# Side-chain swaps in a nanobody against toluene 4-monooxygenase protein C

A glutamate flanked by two valines on a β-strand marked the centre of an acidic site on toluene 4-monooxygenase protein C, the bacterial target of this nanobody series. Every structure and binding effect described here was predicted by computation, not measured.

Target sequence: MHEVTMNFQKVSTLDELWEGDMAEVEVDGHVIVLVRPEGGAPRAFQGICPHQDIPLAEGKFDGRVLMCRAHQWTFDANTGKGINPGGCRLAEYAVKVDGDDILIAVEGVEPLFANC

Starting nanobody: EVQLVESGGGVVQPGGSLRLSCAASGFTSGFRSMYWYRQAAGIERELIASILSRGSTDYVDSVKGRFTISRDNSENTMYLQMNSLRAEDTGLYYCAKLRILFRYSSGRERVSLYWGQGTLVTVSS

Folding the sequences together gives this model.
């Protein structure tokens, strides 16, 4: 059996990323939007909107809904699925929380474009 | 596995020229920001030149006009052309590549880098 080795790398801490916040992260050339939903664990999604080459971190995040600043496409931060339009989704990177540390692994994940 | 391998260091007289190379391998995405640092004896490693993913360059004042950073994306190689070398340019030269960037909401950035092993440049008569 051949599996991709997941290399989790520390990118932030829970002290740096509060509930309801998001941040732009780049790990080994992958542009990532790191979010901390209200009442939830941190999650990491592709940082570029599937619609256009627009960083999602430049948009809005209300603790549940992530909105791209161009054409206001919206995504549920607890699932990565599009809300409007509903047929899209964001690629998700693996996230691990170890104590206060937030770690991301990028292996095997490709950003999605024009998938709705 | 990510690797950065520097070459082109050596001994040169003041006023001379050297061309350093940094071969980057083990990356699955396109070119990202890369840097040259140097470390002289008794001094902390300092950033001297950068080339960003979109190609813009920047230099510390002490090398501006004498050093030129460039790249060849098809070969995934970065270069540092060093002209008009001076004794104070003597040191260990490191290639570095952006590994992690975290952008705070304030606009401040925290970065982590991959490093090469270094190549020695000695400027003496």
């Amino acid at each position: 059996m051949h599996e991709v080795t997941m290399n989790f790398q520390k990118v932030s801490t829970l002290d740096e990323l509060w509930e309801g916040d998001m941040a732009e992260v780049e790990v080994d050339g992958h542009v990532i939007v790191l979010v901390r939903p209200e009442g939830g664990a941190p999650r990491a999604f592709q940082g570029i909107c599937p619609h256009q080459d627009i960083p999602l971190a430049e948009g809005k995040f209300d603790g549940r809904v992530l909105m791209c600043r161009a054409h206001q496409w919206t995504f549920d931060a607890n699932t990565g699925k599009g809300i409007n339009p509903g047929g899209c989704r964001l690629a998700e990177y693996a996230v691990k929380v170890d104590g206060d540390d937030i770690l991301i692994a990028v292996e095997g994940v490709e950003p999605l474009f024009a998938n709705c | 596995e990510v690797q950065l391998v520097e070459s082109g260091g050596g001994v040169v007289q003041p006023g001379g020229s050297l061309r350093l190379s940094c071969a980057a391998s083990g990356f699955t995405s396109g070119f990202r920001s890369m840097y040259w640092y140097r470390q002289a004896a008794g001094i902390e490693r300092e950033l001297i030149a950068s080339i960003l993913s979109r190609g813009s360059t920047d230099y510390v004042d002490s090398v501006k006009g004498r050093f030129t950073i460039s790249r060849d994306n098809s070969e995934n190689t970065m270069y540092l052309q060093m002209n008009s070398l001076r004794a104070e340019d003597t040191g260990l030269y490191y290639c570095a590549k952006l590994r992690i960037l975290f952008r705070y909401s304030s606009g401040r950035e925290r970065v982590s880098l991959y490093w090469g092993q270094g190549t020695l440049v000695t400027v003496s008569s």

Numbering is sequential along each chain and follows no antibody scheme. That glutamate, target Glu26, lay between Glu24 and Asp28, and nanobody CDR3 residues 99, 101 and 103 paired with this stretch backbone to backbone. Each round applied its swaps to the current lead, the best-ranked nanobody up to that point.

## 1. R32P, L101I and Y104F

Together, R32P in CDR1 and L101I and Y104F in CDR3 gave a predicted gain, and this variant became the current lead. Pro32 gave up arginine's salt bridge to target Glu26 and its contacts with Gly29. Ile101 kept the backbone bond to Glu26 and added packing against it, while Phe104 rested against target Glu16 where tyrosine had hydrogen-bonded. The new packing may have outweighed the polar losses, but no swap was isolated.

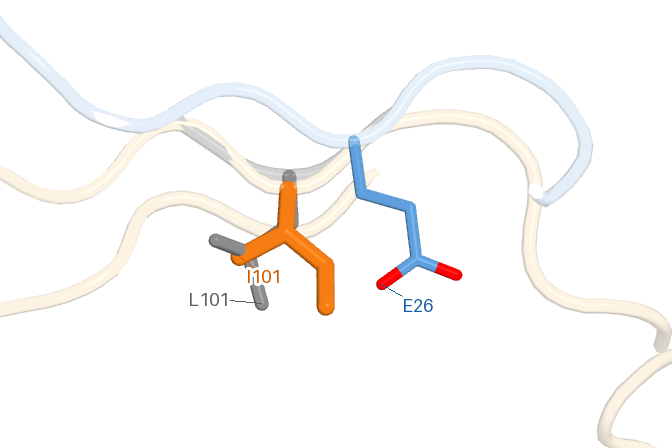
L101I beside target Glu26, with the old side chain gray, the new one orange and target residues blue. Only one of the repeated predictions is pictured each time, with dashes for its possible hydrogen bonds; the text goes by what most predictions agree on, which may be fewer bonds.

## 2. R99P and I101V

R99P with I101V was predicted to weaken binding greatly. Arg99 had hydrogen-bonded to target Gln9 and the Asp28 backbone, and Ile101 had engaged Glu26, but the variant could not be placed reliably. Proline lacks an amide hydrogen and may have disrupted strand pairing.

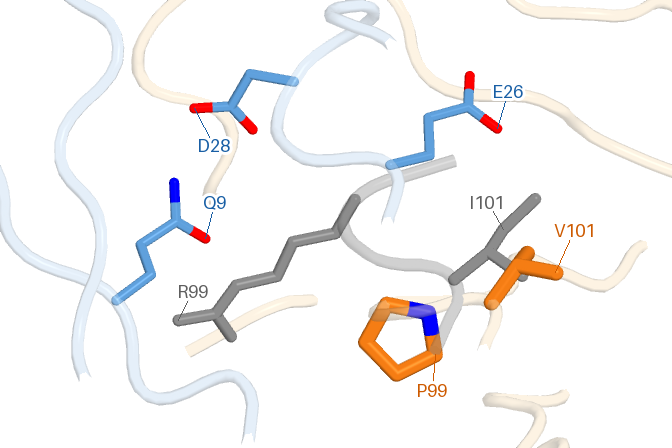
R99P and I101V with target Gln9, Glu26 and Asp28.

## 3. F102W and R103Q

A large predicted loss followed F102W and R103Q. Phe102 had nestled against target Ser12, Ala23 and Val25, and Arg103 had formed a salt bridge with Glu24. No dependable complex emerged, and either the larger ring or the missing charge could have contributed.

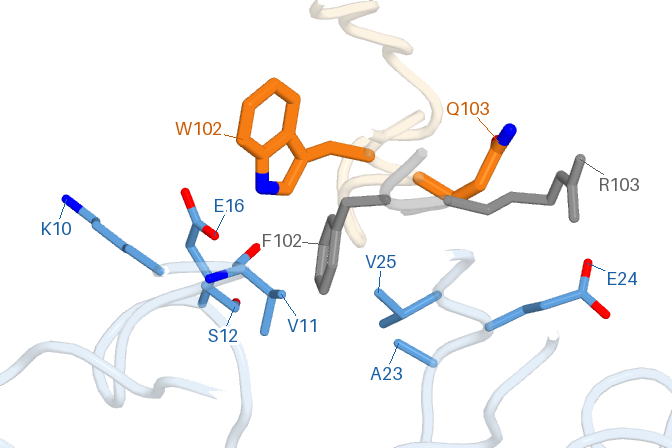
F102W and R103Q laid onto the earlier pose, near target Ser12, Ala23, Glu24 and Val25.

## 4. I101T

I101T was predicted to be tolerated, ranking about level with the current lead without replacing it. Threonine kept the backbone pairing with target Glu26 and exchanged isoleucine's packing for a further hydrogen bond to that backbone, apparently an even trade. Nanobody Arg54 in CDR2 also gained a salt bridge with target Asp53.

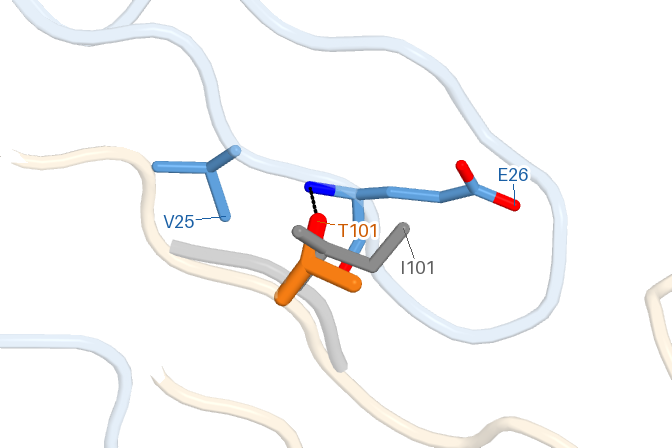
I101T beside target Val25 and Glu26.

## 5. I100S and R110Y

The pair I100S and R110Y was computed to be strongly unfavorable. Ile100 had covered target Val11 and Val27, while Arg110, further along CDR3, had bonded to the Val11 backbone and paired with Glu16. The variant's placement was uncertain, plausibly because it shed both a hydrophobic contact and a complementary charge.

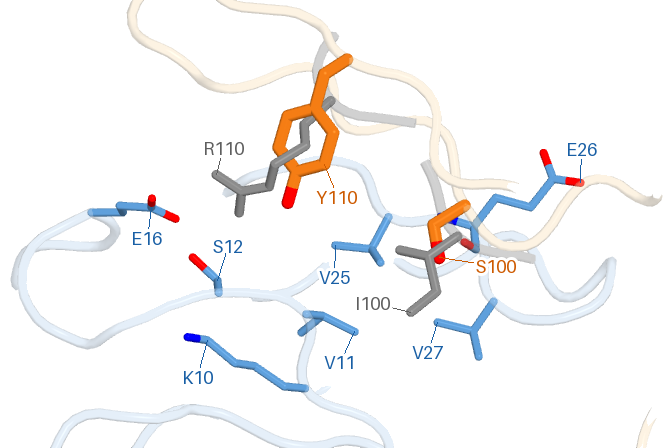
I100S and R110Y laid onto the earlier pose, near target Val11, Glu16 and Val27.

## 6. R103N and Y114H

R103N plus Y114H was expected to hurt severely. Arg103 had paired with target Glu24, and Tyr114, at the end of CDR3, had packed against and hydrogen-bonded to Asp28. The shorter replacements may have failed to reach these acids, though no trustworthy structure was available to show it.

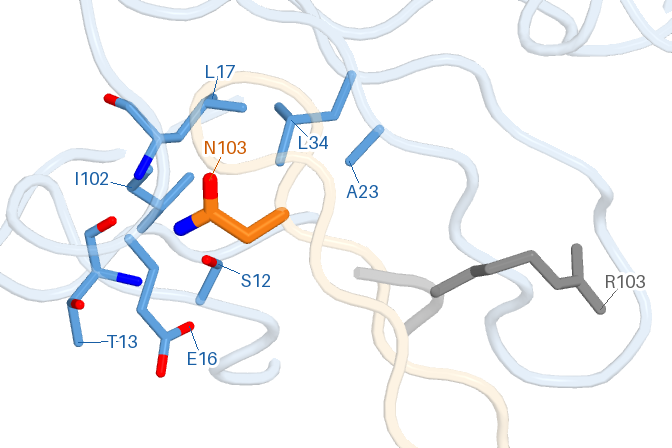
R103N laid onto the earlier pose, near target Ser12, Glu16 and Ala23.

## 7. F102W

On its own, F102W was predicted to be highly damaging. Phenylalanine's fit against target Ser12, Ala23 and Val25 gave way to an ill-defined complex, suggesting that indole was too bulky there. This swap alone could therefore have accounted for round 3.

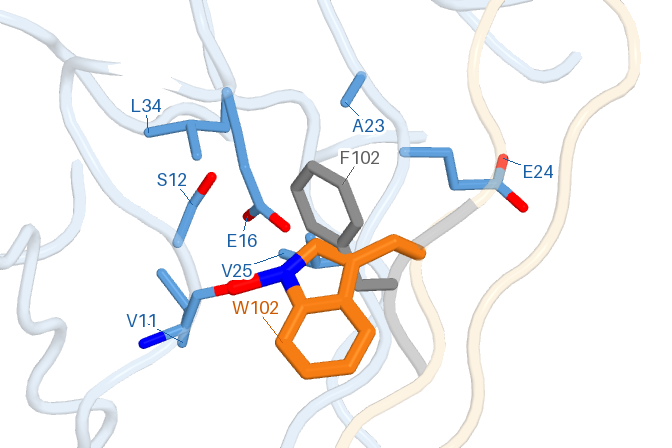
F102W among target Val11, Ser12, Ala23 and Val25.

## 8. I100V and F104L

Combining I100V and F104L brought a predicted loss. Val100, one carbon smaller, still touched target Val11 but no longer Val27, and Leu104 lay against Asp21 instead of Glu16. Nanobody Phe102 lost target Val25, and Tyr114 lost target Asp28. New hydrogen bonds from nanobody Ser33 and Ser53 to target Glu26 apparently did not compensate.

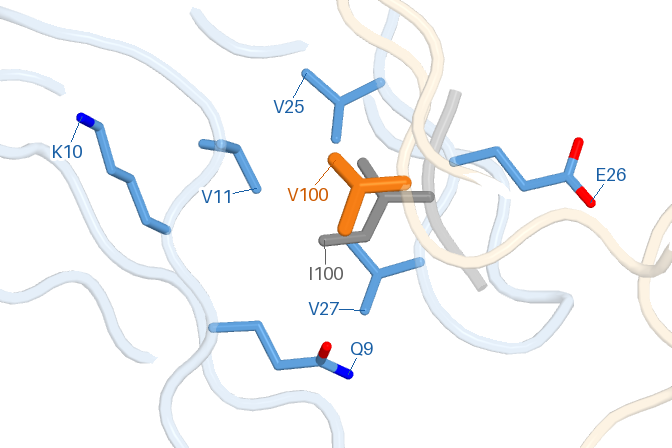
I100V near target Gln9, Val11 and Val27.

## 9. L98I, R110T and Y114F

L98I, R110T and Y114F were computed to be roughly neutral and were not carried forward. Leu98 had only grazed target Glu26 and Asp28, whereas Arg110 had held Val11 and Glu16, and Tyr114 had held Asp28. No replacement made a lasting contact, and the nanobody sat differently. The contacts did not explain the unchanged ranking.

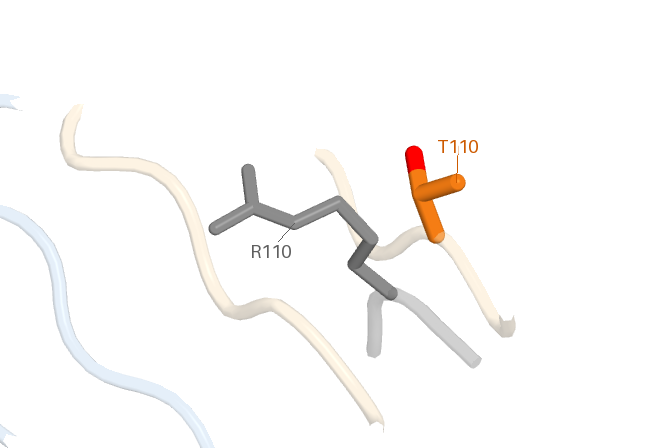
R110T with the old nanobody laid onto the new pose and no target residue close enough to draw.

## 10. P32A

P32A in CDR1 was predicted to strengthen binding and entered the current lead. Neither proline nor alanine touched the target consistently, so the contacts offered no explanation. Alanine may have let the loop adopt a more suitable shape.

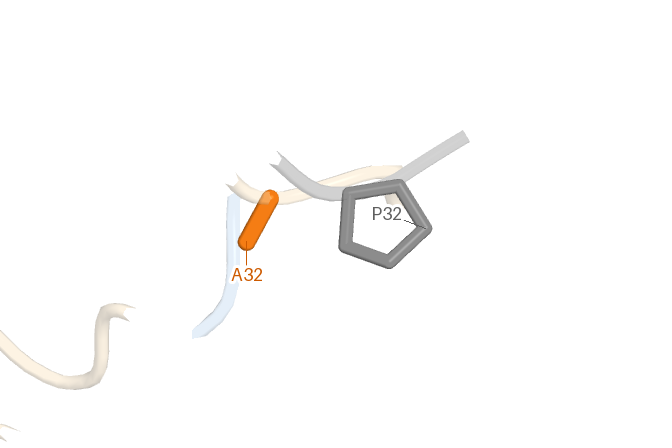
P32A, with no target residue near enough to show.

## 11. S29T and R103S

S29T in CDR1 and R103S in CDR3 produced a large predicted loss. Ser29 had hydrogen-bonded to target His30 and Arg103 had paired with Glu24, but the variant found no convincing position. Serine could not supply arginine's salt bridge, a plausible cause that was not separated from S29T.

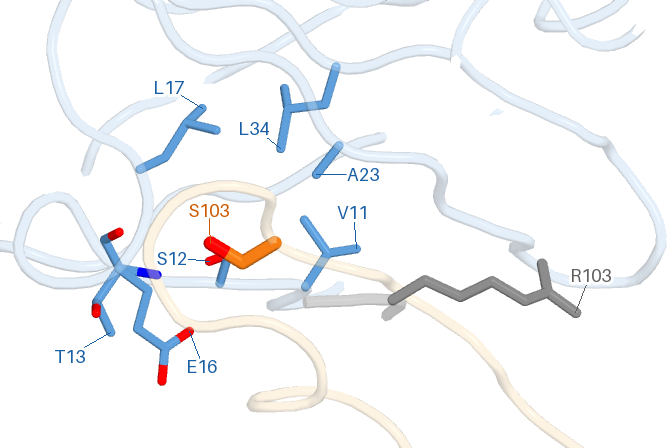
R103S laid onto the earlier pose, near target Ser12, Glu16 and Ala23.

## 12. I100A and I101F

I100A with I101F was expected to hurt substantially. Ala100 left target Val11 and Val27 and merely brushed Glu24 and Val25, while the backbone bond from position 101 moved from Glu26 to Glu24. Nanobody Arg99 and Tyr114 lost their hydrogen bonds. CDR3 seemed to have slid along the strand, perhaps for want of isoleucine's anchoring bulk.

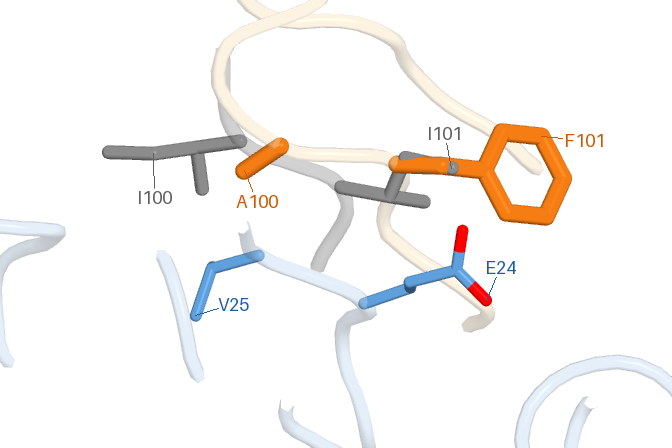
I100A and I101F near target Glu24 and Val25, with the old nanobody laid onto the new pose.

## 13. F102W

F102W, now in the Ala32 background, was computed to be unfavorable. Tryptophan hydrogen-bonded to target Ser12 and lay against Glu16 and Ala23, but left Val25. The nanobody shifted, separating Arg99 from target Gln9 and Asp28, and Ile100 from Val11. Substitute contacts formed, yet the larger ring appeared to fit only by displacing the loop.

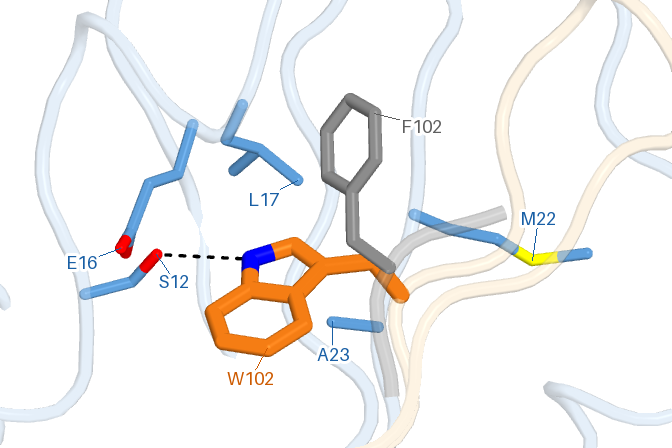
F102W near target Ser12, Glu16 and Ala23, with the old nanobody laid onto the new pose.

## 14. I100L and I101T

Together, I100L and I101T were predicted to weaken binding sharply. Leu100 still met target Val11 and Val27, Thr101 bonded to Glu26 as in round 4, and nanobody Tyr114 lost its packing against target Asp28. These modest changes hardly explained the size of the loss. Because I101T alone had been neutral, leucine's different branching was the likelier cause.

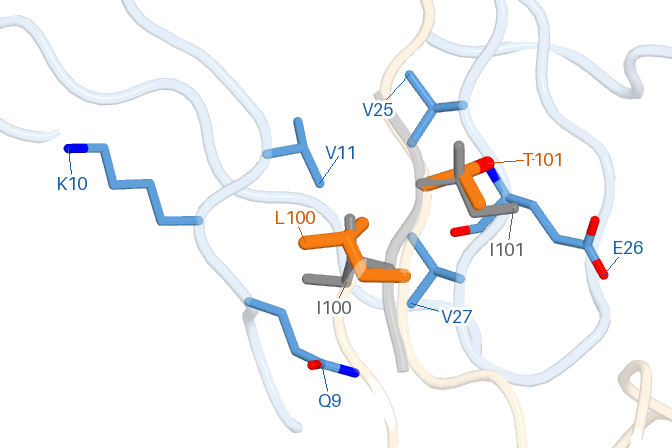
I100L and I101T with target Val11, Glu26 and Val27.

## 15. F102P

F102P was predicted to be severely damaging. It removed the ring that had rested on target Ser12, Ala23 and Val25, and no reliable arrangement remained. Proline may also have distorted the backbone between two strand-pairing residues.

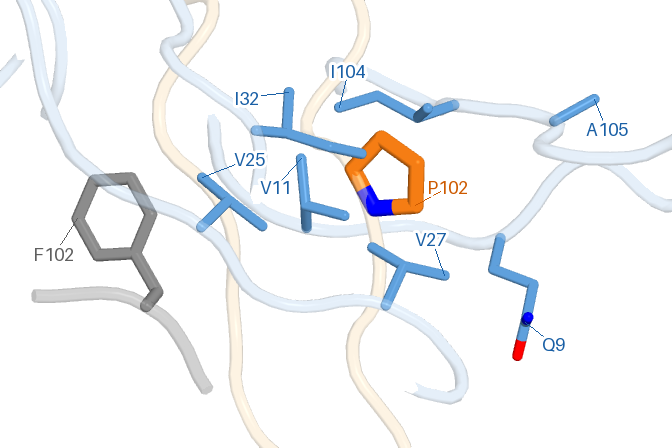
F102P laid onto the earlier pose, near target Val11, Val25 and Val27.

## 16. F102N

With F102N, the predicted loss was large. Of phenylalanine's partners, target Ser12, Ala23 and Val25, asparagine retained only a glancing contact with Ala23, and the nanobody shifted. A small polar amide was presumably a poor match for this largely nonpolar patch.

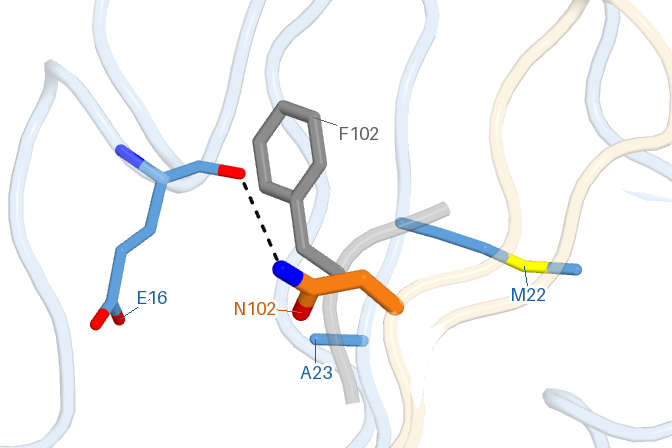
F102N near target Glu16, Met22 and Ala23, with the old nanobody laid onto the new pose.

## 17. R99K, R103G and F104M

The triple swap R99K, R103G and F104M was computed to be very unfavorable. The original side chains had engaged target Gln9, Glu24 and Glu16, respectively, and the variant could not be positioned with confidence. Glycine may have loosened the strand as well as removing a charge, though its share was unknown.

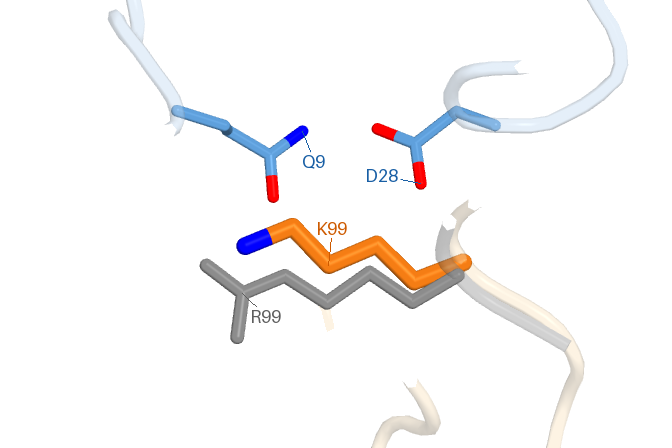
R99K laid onto the earlier pose, beside target Gln9 and Asp28.

## 18. I101T and S105R

I101T with S105R was predicted to be advantageous, and both joined the current lead. Thr101 again replaced packing against target Glu26 with a hydrogen bond to its backbone. Ser105 had made no lasting contact, whereas Arg105 reached target Asp21 to form a salt bridge. Given the neutral I101T of round 4, this bridge probably drove the gain, although S105R was never tried alone.

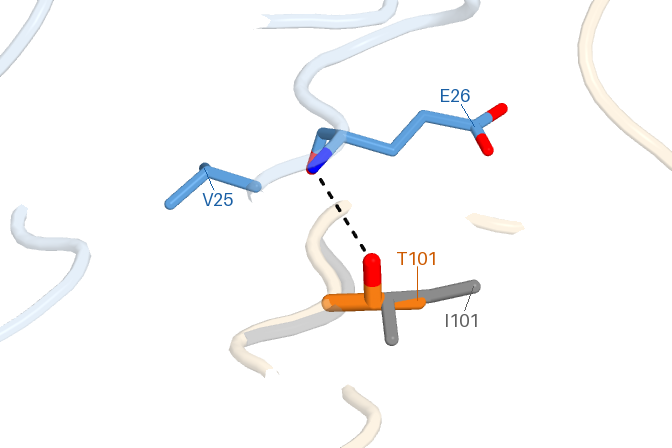
I101T next to target Val25 and Glu26.

## What the predictions favored

The best design overall came from round 18. It carried R32A, L101T, Y104F and S105R, ranked far above the start and had a confidently predicted interface.

Final nanobody: EVQLVESGGGVVQPGGSLRLSCAASGFTSGFASMYWYRQAAGIERELIASILSRGSTDYVDSVKGRFTISRDNSENTMYLQMNSLRAEDTGLYYCAKLRITFRFRSGRERVSLYWGQGTLVTVSS

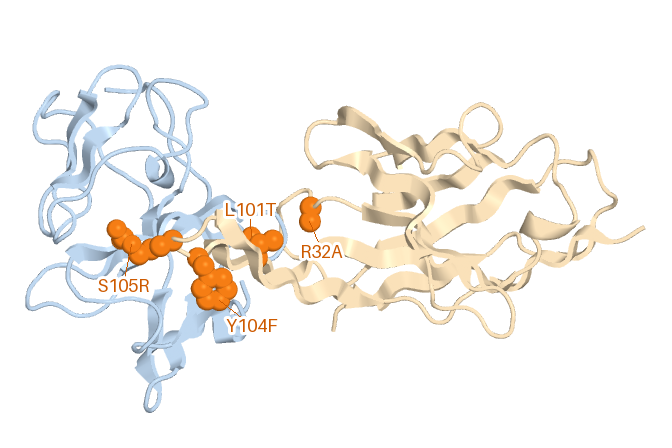
The whole final complex, with the target pale blue, the nanobody pale orange and side chains that differ from the start as orange spheres.

The predictions favored a CDR3 whose residues 99, 101 and 103 paired with the backbone of target Asp28, Glu26 and Glu24. Between them, Ile100 covered target Val11 and Val27, and Phe102 covered Ala23 and Val25. Position 101 accepted isoleucine or threonine. Around this core, the best design met target Glu24, Asp21, Glu16 and Asp53 with arginines at 103, 105, 110 and 54, and set Phe104 and Tyr114 against target Glu16 and Asp28. In CDR1, alanine was preferred to proline at 32.

The clearest swaps to avoid were those of nanobody Phe102, where a larger ring, a polar amide and proline each brought a predicted loss. Every variant that replaced Arg99, Ile100 or Arg103 also ranked lower, although always alongside other swaps. On balance, the predictions favored keeping these residues and presenting positive charge to the acids around them.